Mutating a minibinder against the ferric uptake regulation protein

Target sequence: MTKEDVKLKVRDILTGYLEIYNHRKTSERFAILDAVYDMKGHFSIDELKDKLEGENFHVSRATLYNTMRLFIEMRLVVRHRFIGQTKYEGSYNNDMHVHQICTMCGKVVDIDSPEIAGVINEAKLSKFRKDGFSLYIYGICARCQANLSRQRNKIKQQKQKKANGKRKS

Starting minibinder sequence: SERARRVRRLVELVNRAKRDGGVTPEQREEVRAAARALAAALGGDERDLLEFVDEDLENDVELSAEAVVEFILDDDPAEREAFERSL

The site on the target centred on a helix carrying Arg61, Ala62, Thr63, Tyr65, Asn66, Arg69, Leu70 and Glu73. Nearby were strands bearing Arg79, Arg81, Thr86 and Tyr88, and loop residues including His23, Ser60 and Gly84. All structures and binding outcomes here were predicted by modelling, not measured. Each variant was built on and compared with the current lead, initially the starting design. Mutated positions always belong to the binder.

The first variant had glutamine in place of Asp56 and tyrosine in place of Glu70. Asp56, in the binder's third helix, had formed a salt bridge with target Arg69, while Glu70, in the fourth, had paired with target Arg79 and Arg81. Predicted binding was greatly reduced, and no reliable complex emerged. Removing acids that faced arginines may have contributed, though neither mutation was tested alone.

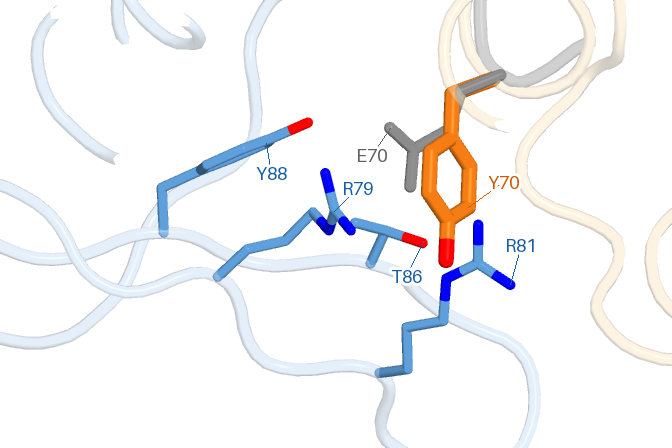
Tyrosine in place of Glu70, overlaid on the earlier design's pose near target Arg79 and Arg81, with the old side chain gray, the new one orange and target residues blue. Only one of the repeated predictions is pictured each time, with dashes for its possible hydrogen bonds; some don't hold up in repeat predictions, and the text doesn't count them.

Next came isoleucine in place of Leu63, a loop residue grazing target Arg69, and methionine in place of Phe71, a fourth-helix residue resting against target Arg61, Ala62 and Tyr65. This variant came out behind in the prediction. Ile63 settled against Arg69, but Met71 kept only Tyr65, suggesting that a flexible chain covered the patch less well than a broad ring.

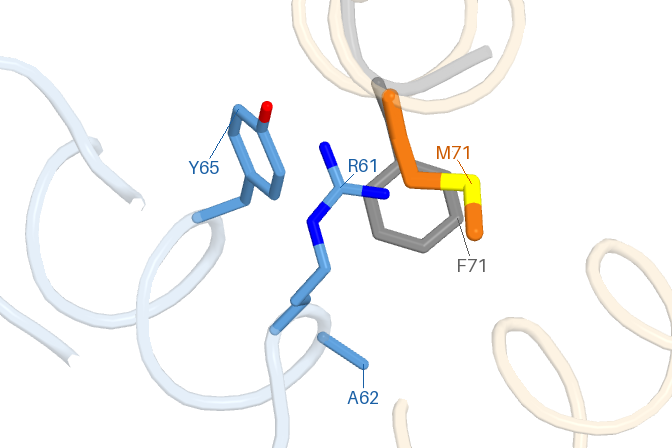
Methionine in place of Phe71, with target Arg61, Ala62 and Tyr65.

Lysine in place of Glu51 was then paired with alanine in place of Phe71. Glu51, in the third helix, had hydrogen-bonded to target Ser60 and, like the ring, touched target Ala62. The predicted effect was strongly negative, leaving the binder's placement uncertain. Alanine probably left a gap, and lysine brought positive charge toward an already basic surface.

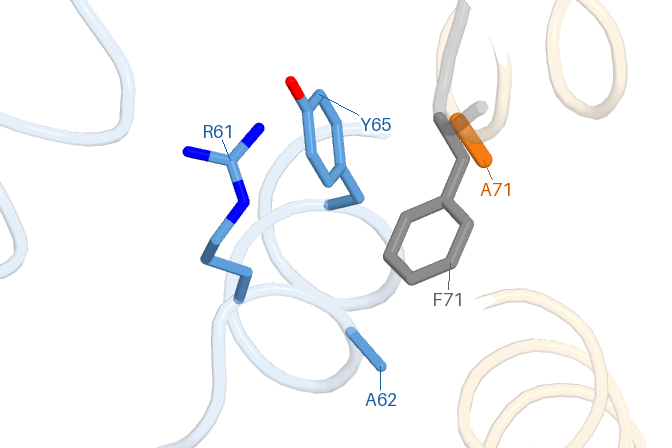
Alanine in place of Phe71, with target Arg61, Ala62 and Tyr65.

Another variant carried histidine in place of Phe52 and threonine in place of Asn59. Phe52 had lain against target Ala62 and Asn66 from the third helix, and Asn59, in the following loop, had hydrogen-bonded to the Asn66 backbone. It fell far behind in the prediction, without a trustworthy pose. The smaller, more polar ring may have packed poorly, or threonine may have missed the backbone.

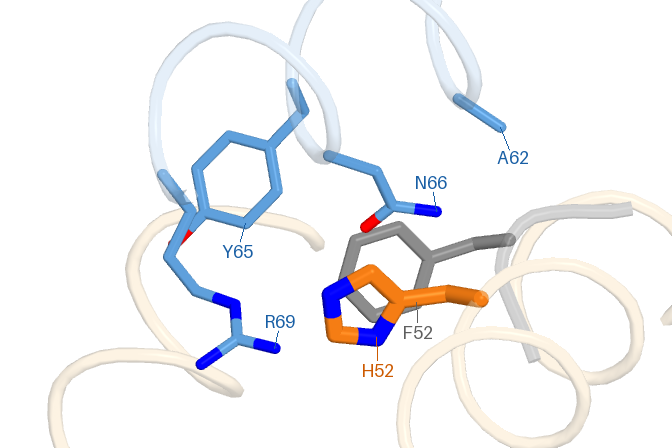
Histidine in place of Phe52, with target Ala62, Tyr65, Asn66 and Arg69.

Tyrosine in place of Glu55 came with glutamine in place of Asp60. Glu55, in the third helix, had hydrogen-bonded to target Thr63, and the loop residue Asp60 to target His23. Predicted binding was essentially unchanged. Tyr55 lay against target Thr63 and Asn66, and Gln60 still touched His23, so the lost hydrogen bonds were perhaps dispensable or offset by packing.

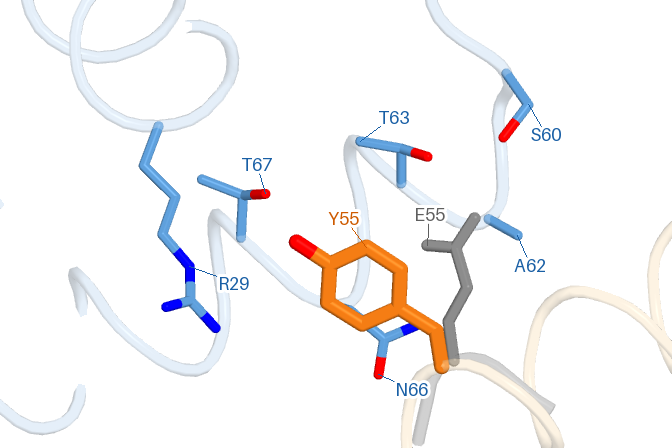
Tyrosine in place of Glu55, with target residues including Thr63 and Asn66.

The next variant put arginine in place of both Glu62, a loop residue brushing target Arg69, and Glu84, a fifth-helix residue salt-bridged to target Arg81. The predicted effect was negative. Arg62 remained peripheral, but Arg84 now sat close to Arg81, plausibly turning attraction into repulsion.

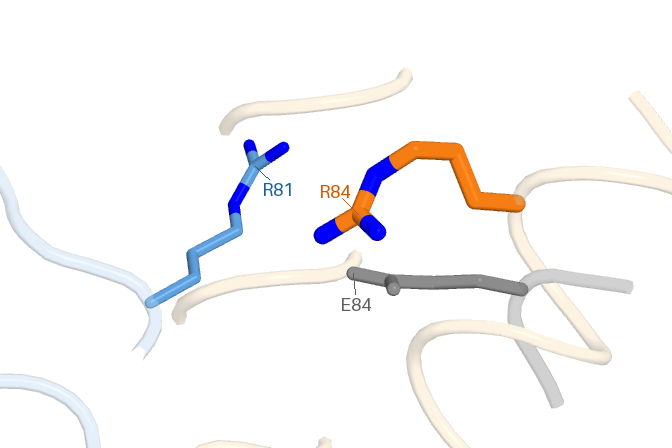
Arginine in place of Glu84, with target Arg81.

Arginine in place of Glu70 was combined with serine in place of Glu84, changing the acids that had faced target Arg79 and Arg81. Predicted binding was sharply reduced, and the model could not place the binder with confidence. Adding positive charge beside these arginines while removing their partners was a likely cause.

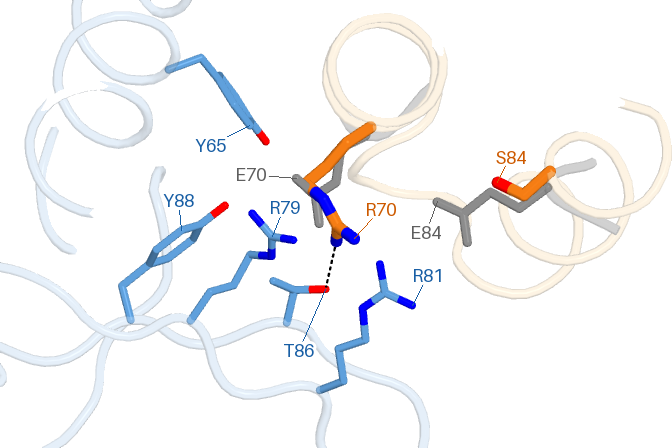
Arginine in place of Glu70 and serine in place of Glu84, with target residues including Arg79 and Arg81.

A single mutation followed, alanine in place of Leu63, at the fringe of target Arg69. The predicted effect was neutral. Alanine also only grazed the arginine, suggesting that leucine's bulk added little there.

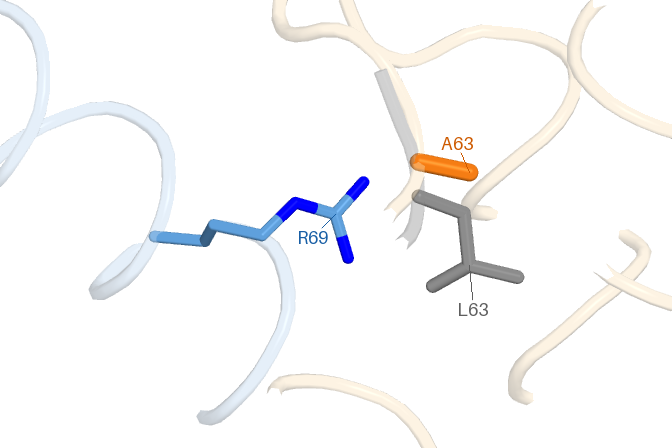
Alanine in place of Leu63, with target Arg69.

Glutamine in place of Glu51 altered the residue touching target Ser60 and Ala62. This variant came out about level in the prediction. Gln51 made only faint contact, while binder Glu55 took over the hydrogen bond to Ser60, which may have compensated.

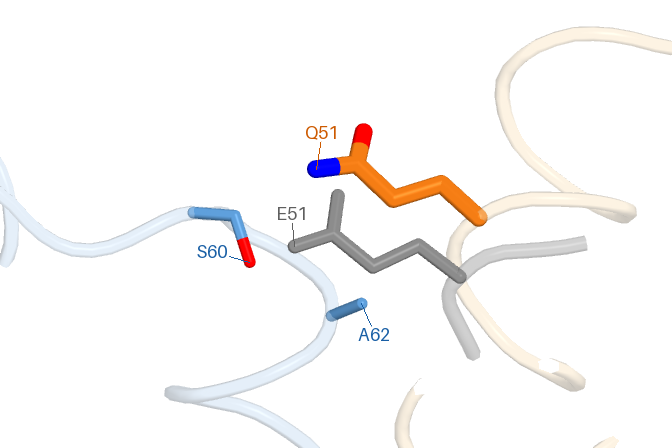
Glutamine in place of Glu51, with target Ser60 and Ala62.

Then came tyrosine in place of Phe52, the ring against target Ala62 and Asn66, and glycine in place of Asp60, the partner of target His23. Predicted binding was improved, and this variant became the current lead. Tyr52 kept the old contacts and also reached target Tyr65, while Gly60 nearly let go of His23. Either the extended ring or a more pliable loop could have been responsible.

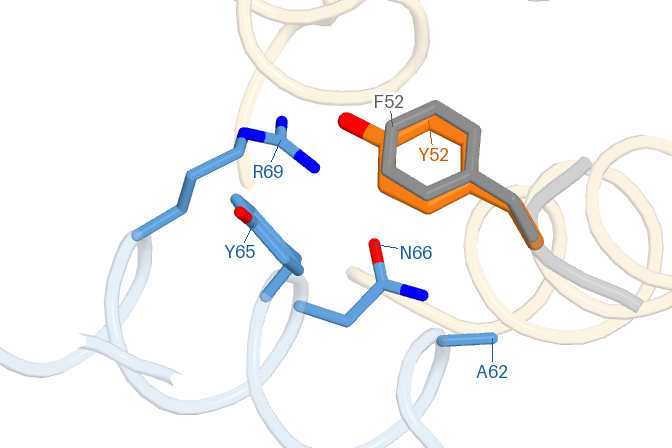
Tyrosine in place of Phe52, with target Ala62, Tyr65, Asn66 and Arg69.

On this background, asparagine in place of Tyr52 was joined by alanine in place of Phe71. Both rings had pressed against target Ala62 and Tyr65. The variant came out far behind in the prediction, with no dependable arrangement of the chains. Much of the interface's central packing had presumably disappeared.

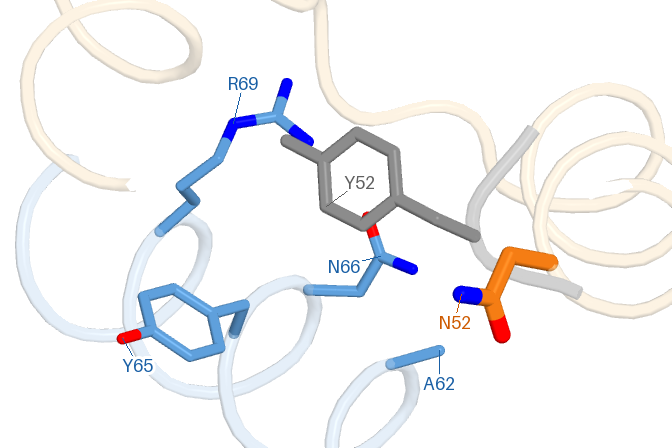
Asparagine in place of Tyr52, overlaid on the earlier design's pose, with target Ala62, Tyr65, Asn66 and Arg69.

Leucine was next tried in place of both Glu66 and Phe71. In the current lead, Glu66 reached from the fourth helix to form a salt bridge with target Arg81, and Phe71 still covered target Arg61, Ala62 and Tyr65. Predicted binding was reduced. Leu66 made no lasting contact and Leu71, like methionine earlier, retained only Tyr65, so either loss could have mattered.

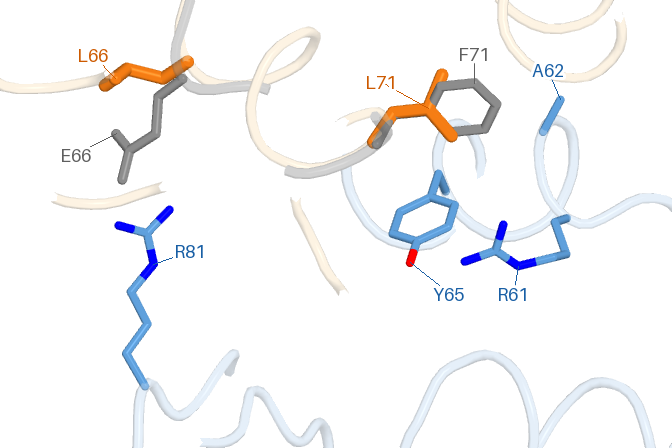
Leucine in place of Phe71 and Glu66, with target Arg61, Ala62, Tyr65 and Arg81.

Proline in place of Glu70 came with tyrosine in place of Pro77. Besides its salt bridges, Glu70 now hydrogen-bonded to target Tyr88, while Pro77, in the fifth helix, rested on target Gly84. The predicted effect was heavily negative, and no convincing complex formed. Proline may have distorted the fourth helix, or tyrosine may have crowded the target's loop.

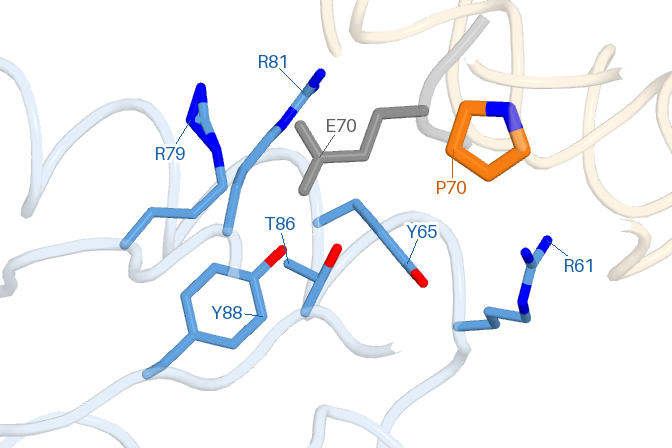
Proline in place of Glu70, overlaid on the earlier design's pose, with target residues including Arg79, Arg81 and Tyr88.

Alanine in place of Leu63, which still skimmed target Arg69, was tried again, now alongside binder Tyr52 and Gly60. It came out ahead in the prediction and joined the current lead. Ala63 hardly touched the arginine, so the contacts explained neither the gain nor the difference from the earlier attempt.

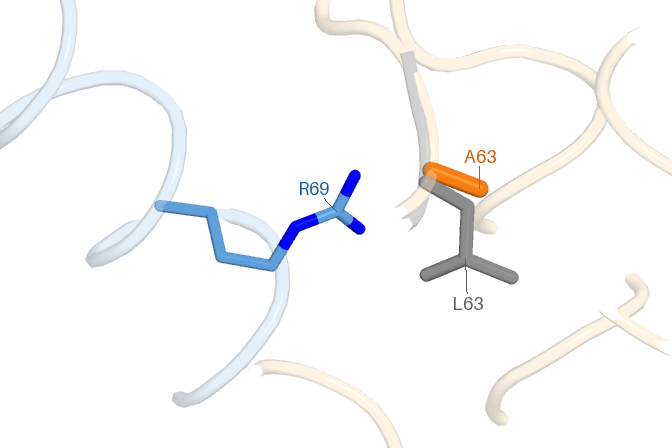
Alanine in place of Leu63, with target Arg69.

The following variant had serine in place of Glu55, which had hydrogen-bonded to target Thr63, and leucine in place of Glu70, the partner of target Arg79, Arg81 and Tyr88. The predicted effect was positive, and both mutations entered the current lead. Ser55 hydrogen-bonded to target Asn66, and Leu70 nestled against target Tyr65, Arg79 and Thr86, although binder Tyr52 lost touch with Tyr65. Nonpolar packing may have replaced the salt bridges, so the earlier setbacks involving position 70 could not simply be blamed on losing its charge.

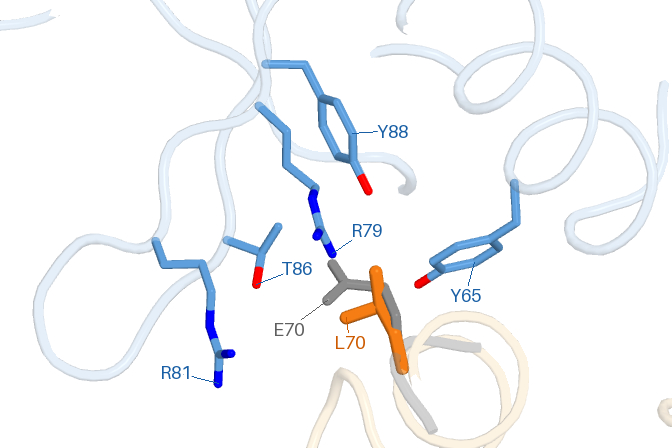
Leucine in place of Glu70, with target residues including Tyr65, Arg79 and Thr86.

Glutamate in place of Asp56 was paired with lysine in place of Arg80. Asp56 had formed its salt bridge with target Arg69, and Arg80, in the fifth helix, had hydrogen-bonded to target Thr86. Although both charges were preserved, predicted binding was greatly reduced. Glu56 kept the salt bridge, but Lys80 scarcely reached Thr86. That lost bond may have mattered, though the contacts hardly explained so large a drop.

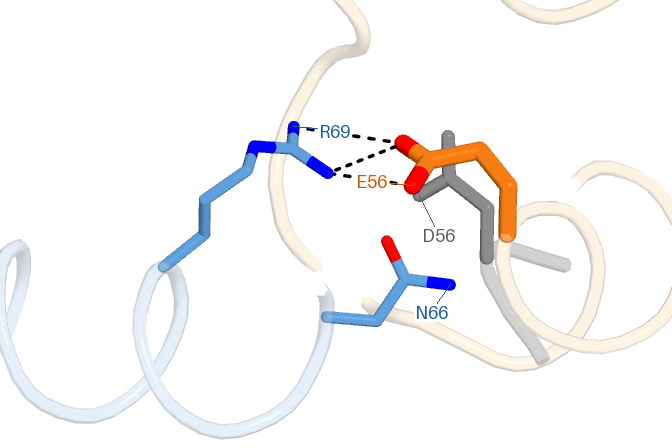
Glutamate in place of Asp56, with target Asn66 and Arg69.

Leucine in place of Ser55, which had hydrogen-bonded to target Asn66, came with glycine in place of Ala67, a fourth-helix residue against target Arg69. The variant came out behind in the prediction. Leu55 touched target Ala62, Thr63 and Asn66 without the hydrogen bond, and Gly67 lost steady contact. Since bulky tyrosine had been tolerated at position 55, the missing bond or a helix loosened by glycine seemed likelier causes than size.

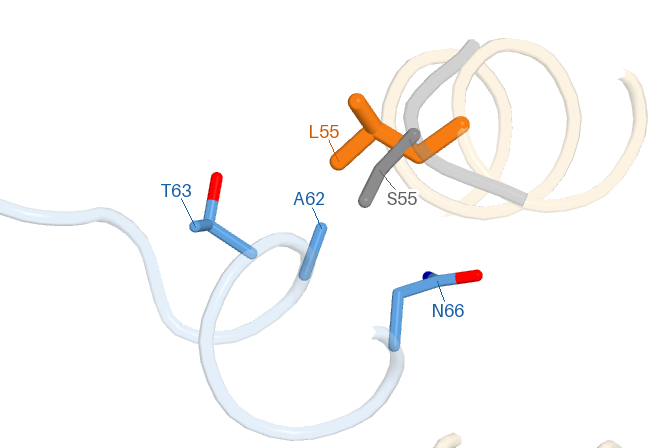
Leucine in place of Ser55, with target Ala62, Thr63 and Asn66.

The best design therefore carried Tyr52, Ser55, Gly60, Ala63 and Leu70. It came out far ahead of the starting design in the prediction, with a confidently modelled interface.

Final minibinder sequence: SERARRVRRLVELVNRAKRDGGVTPEQREEVRAAARALAAALGGDERDLLEYVDSDLENGVEASAEAVVLFILDDDPAEREAFERSL

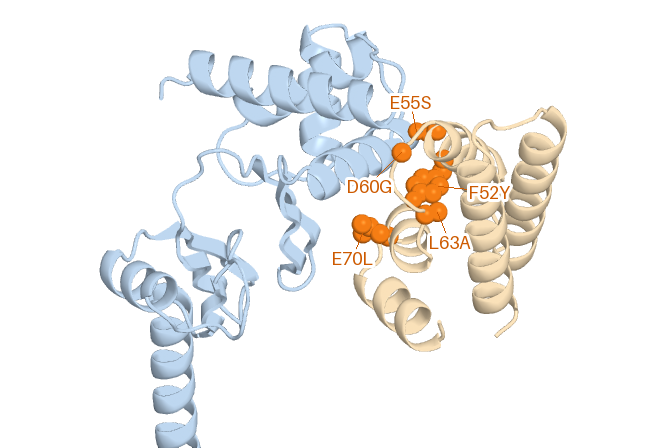
The whole final complex, with the target pale blue, the binder pale orange and side chains that differ from the start as orange spheres.

For this target, the predictions favored large aromatic side chains at binder positions 52 and 71, covering target Arg61, Ala62, Tyr65 and Asn66. They also favored leucine at 70, against target Tyr65, Arg79 and Thr86, together with serine at 55, hydrogen-bonded to target Asn66. Around this core, they supported keeping binder Asp56 and Glu84 opposite target Arg69 and Arg81, along with binder Asn59 and Arg80 for hydrogen bonding. Small residues suited binder loop positions 60 and 63. The changes to avoid were replacing either ring with a smaller or nonaromatic side chain, adding positive charge near the target's arginines, and putting proline or glycine within the fourth helix. Most of these preferences came from paired mutations, so each residue's individual contribution remained an inference.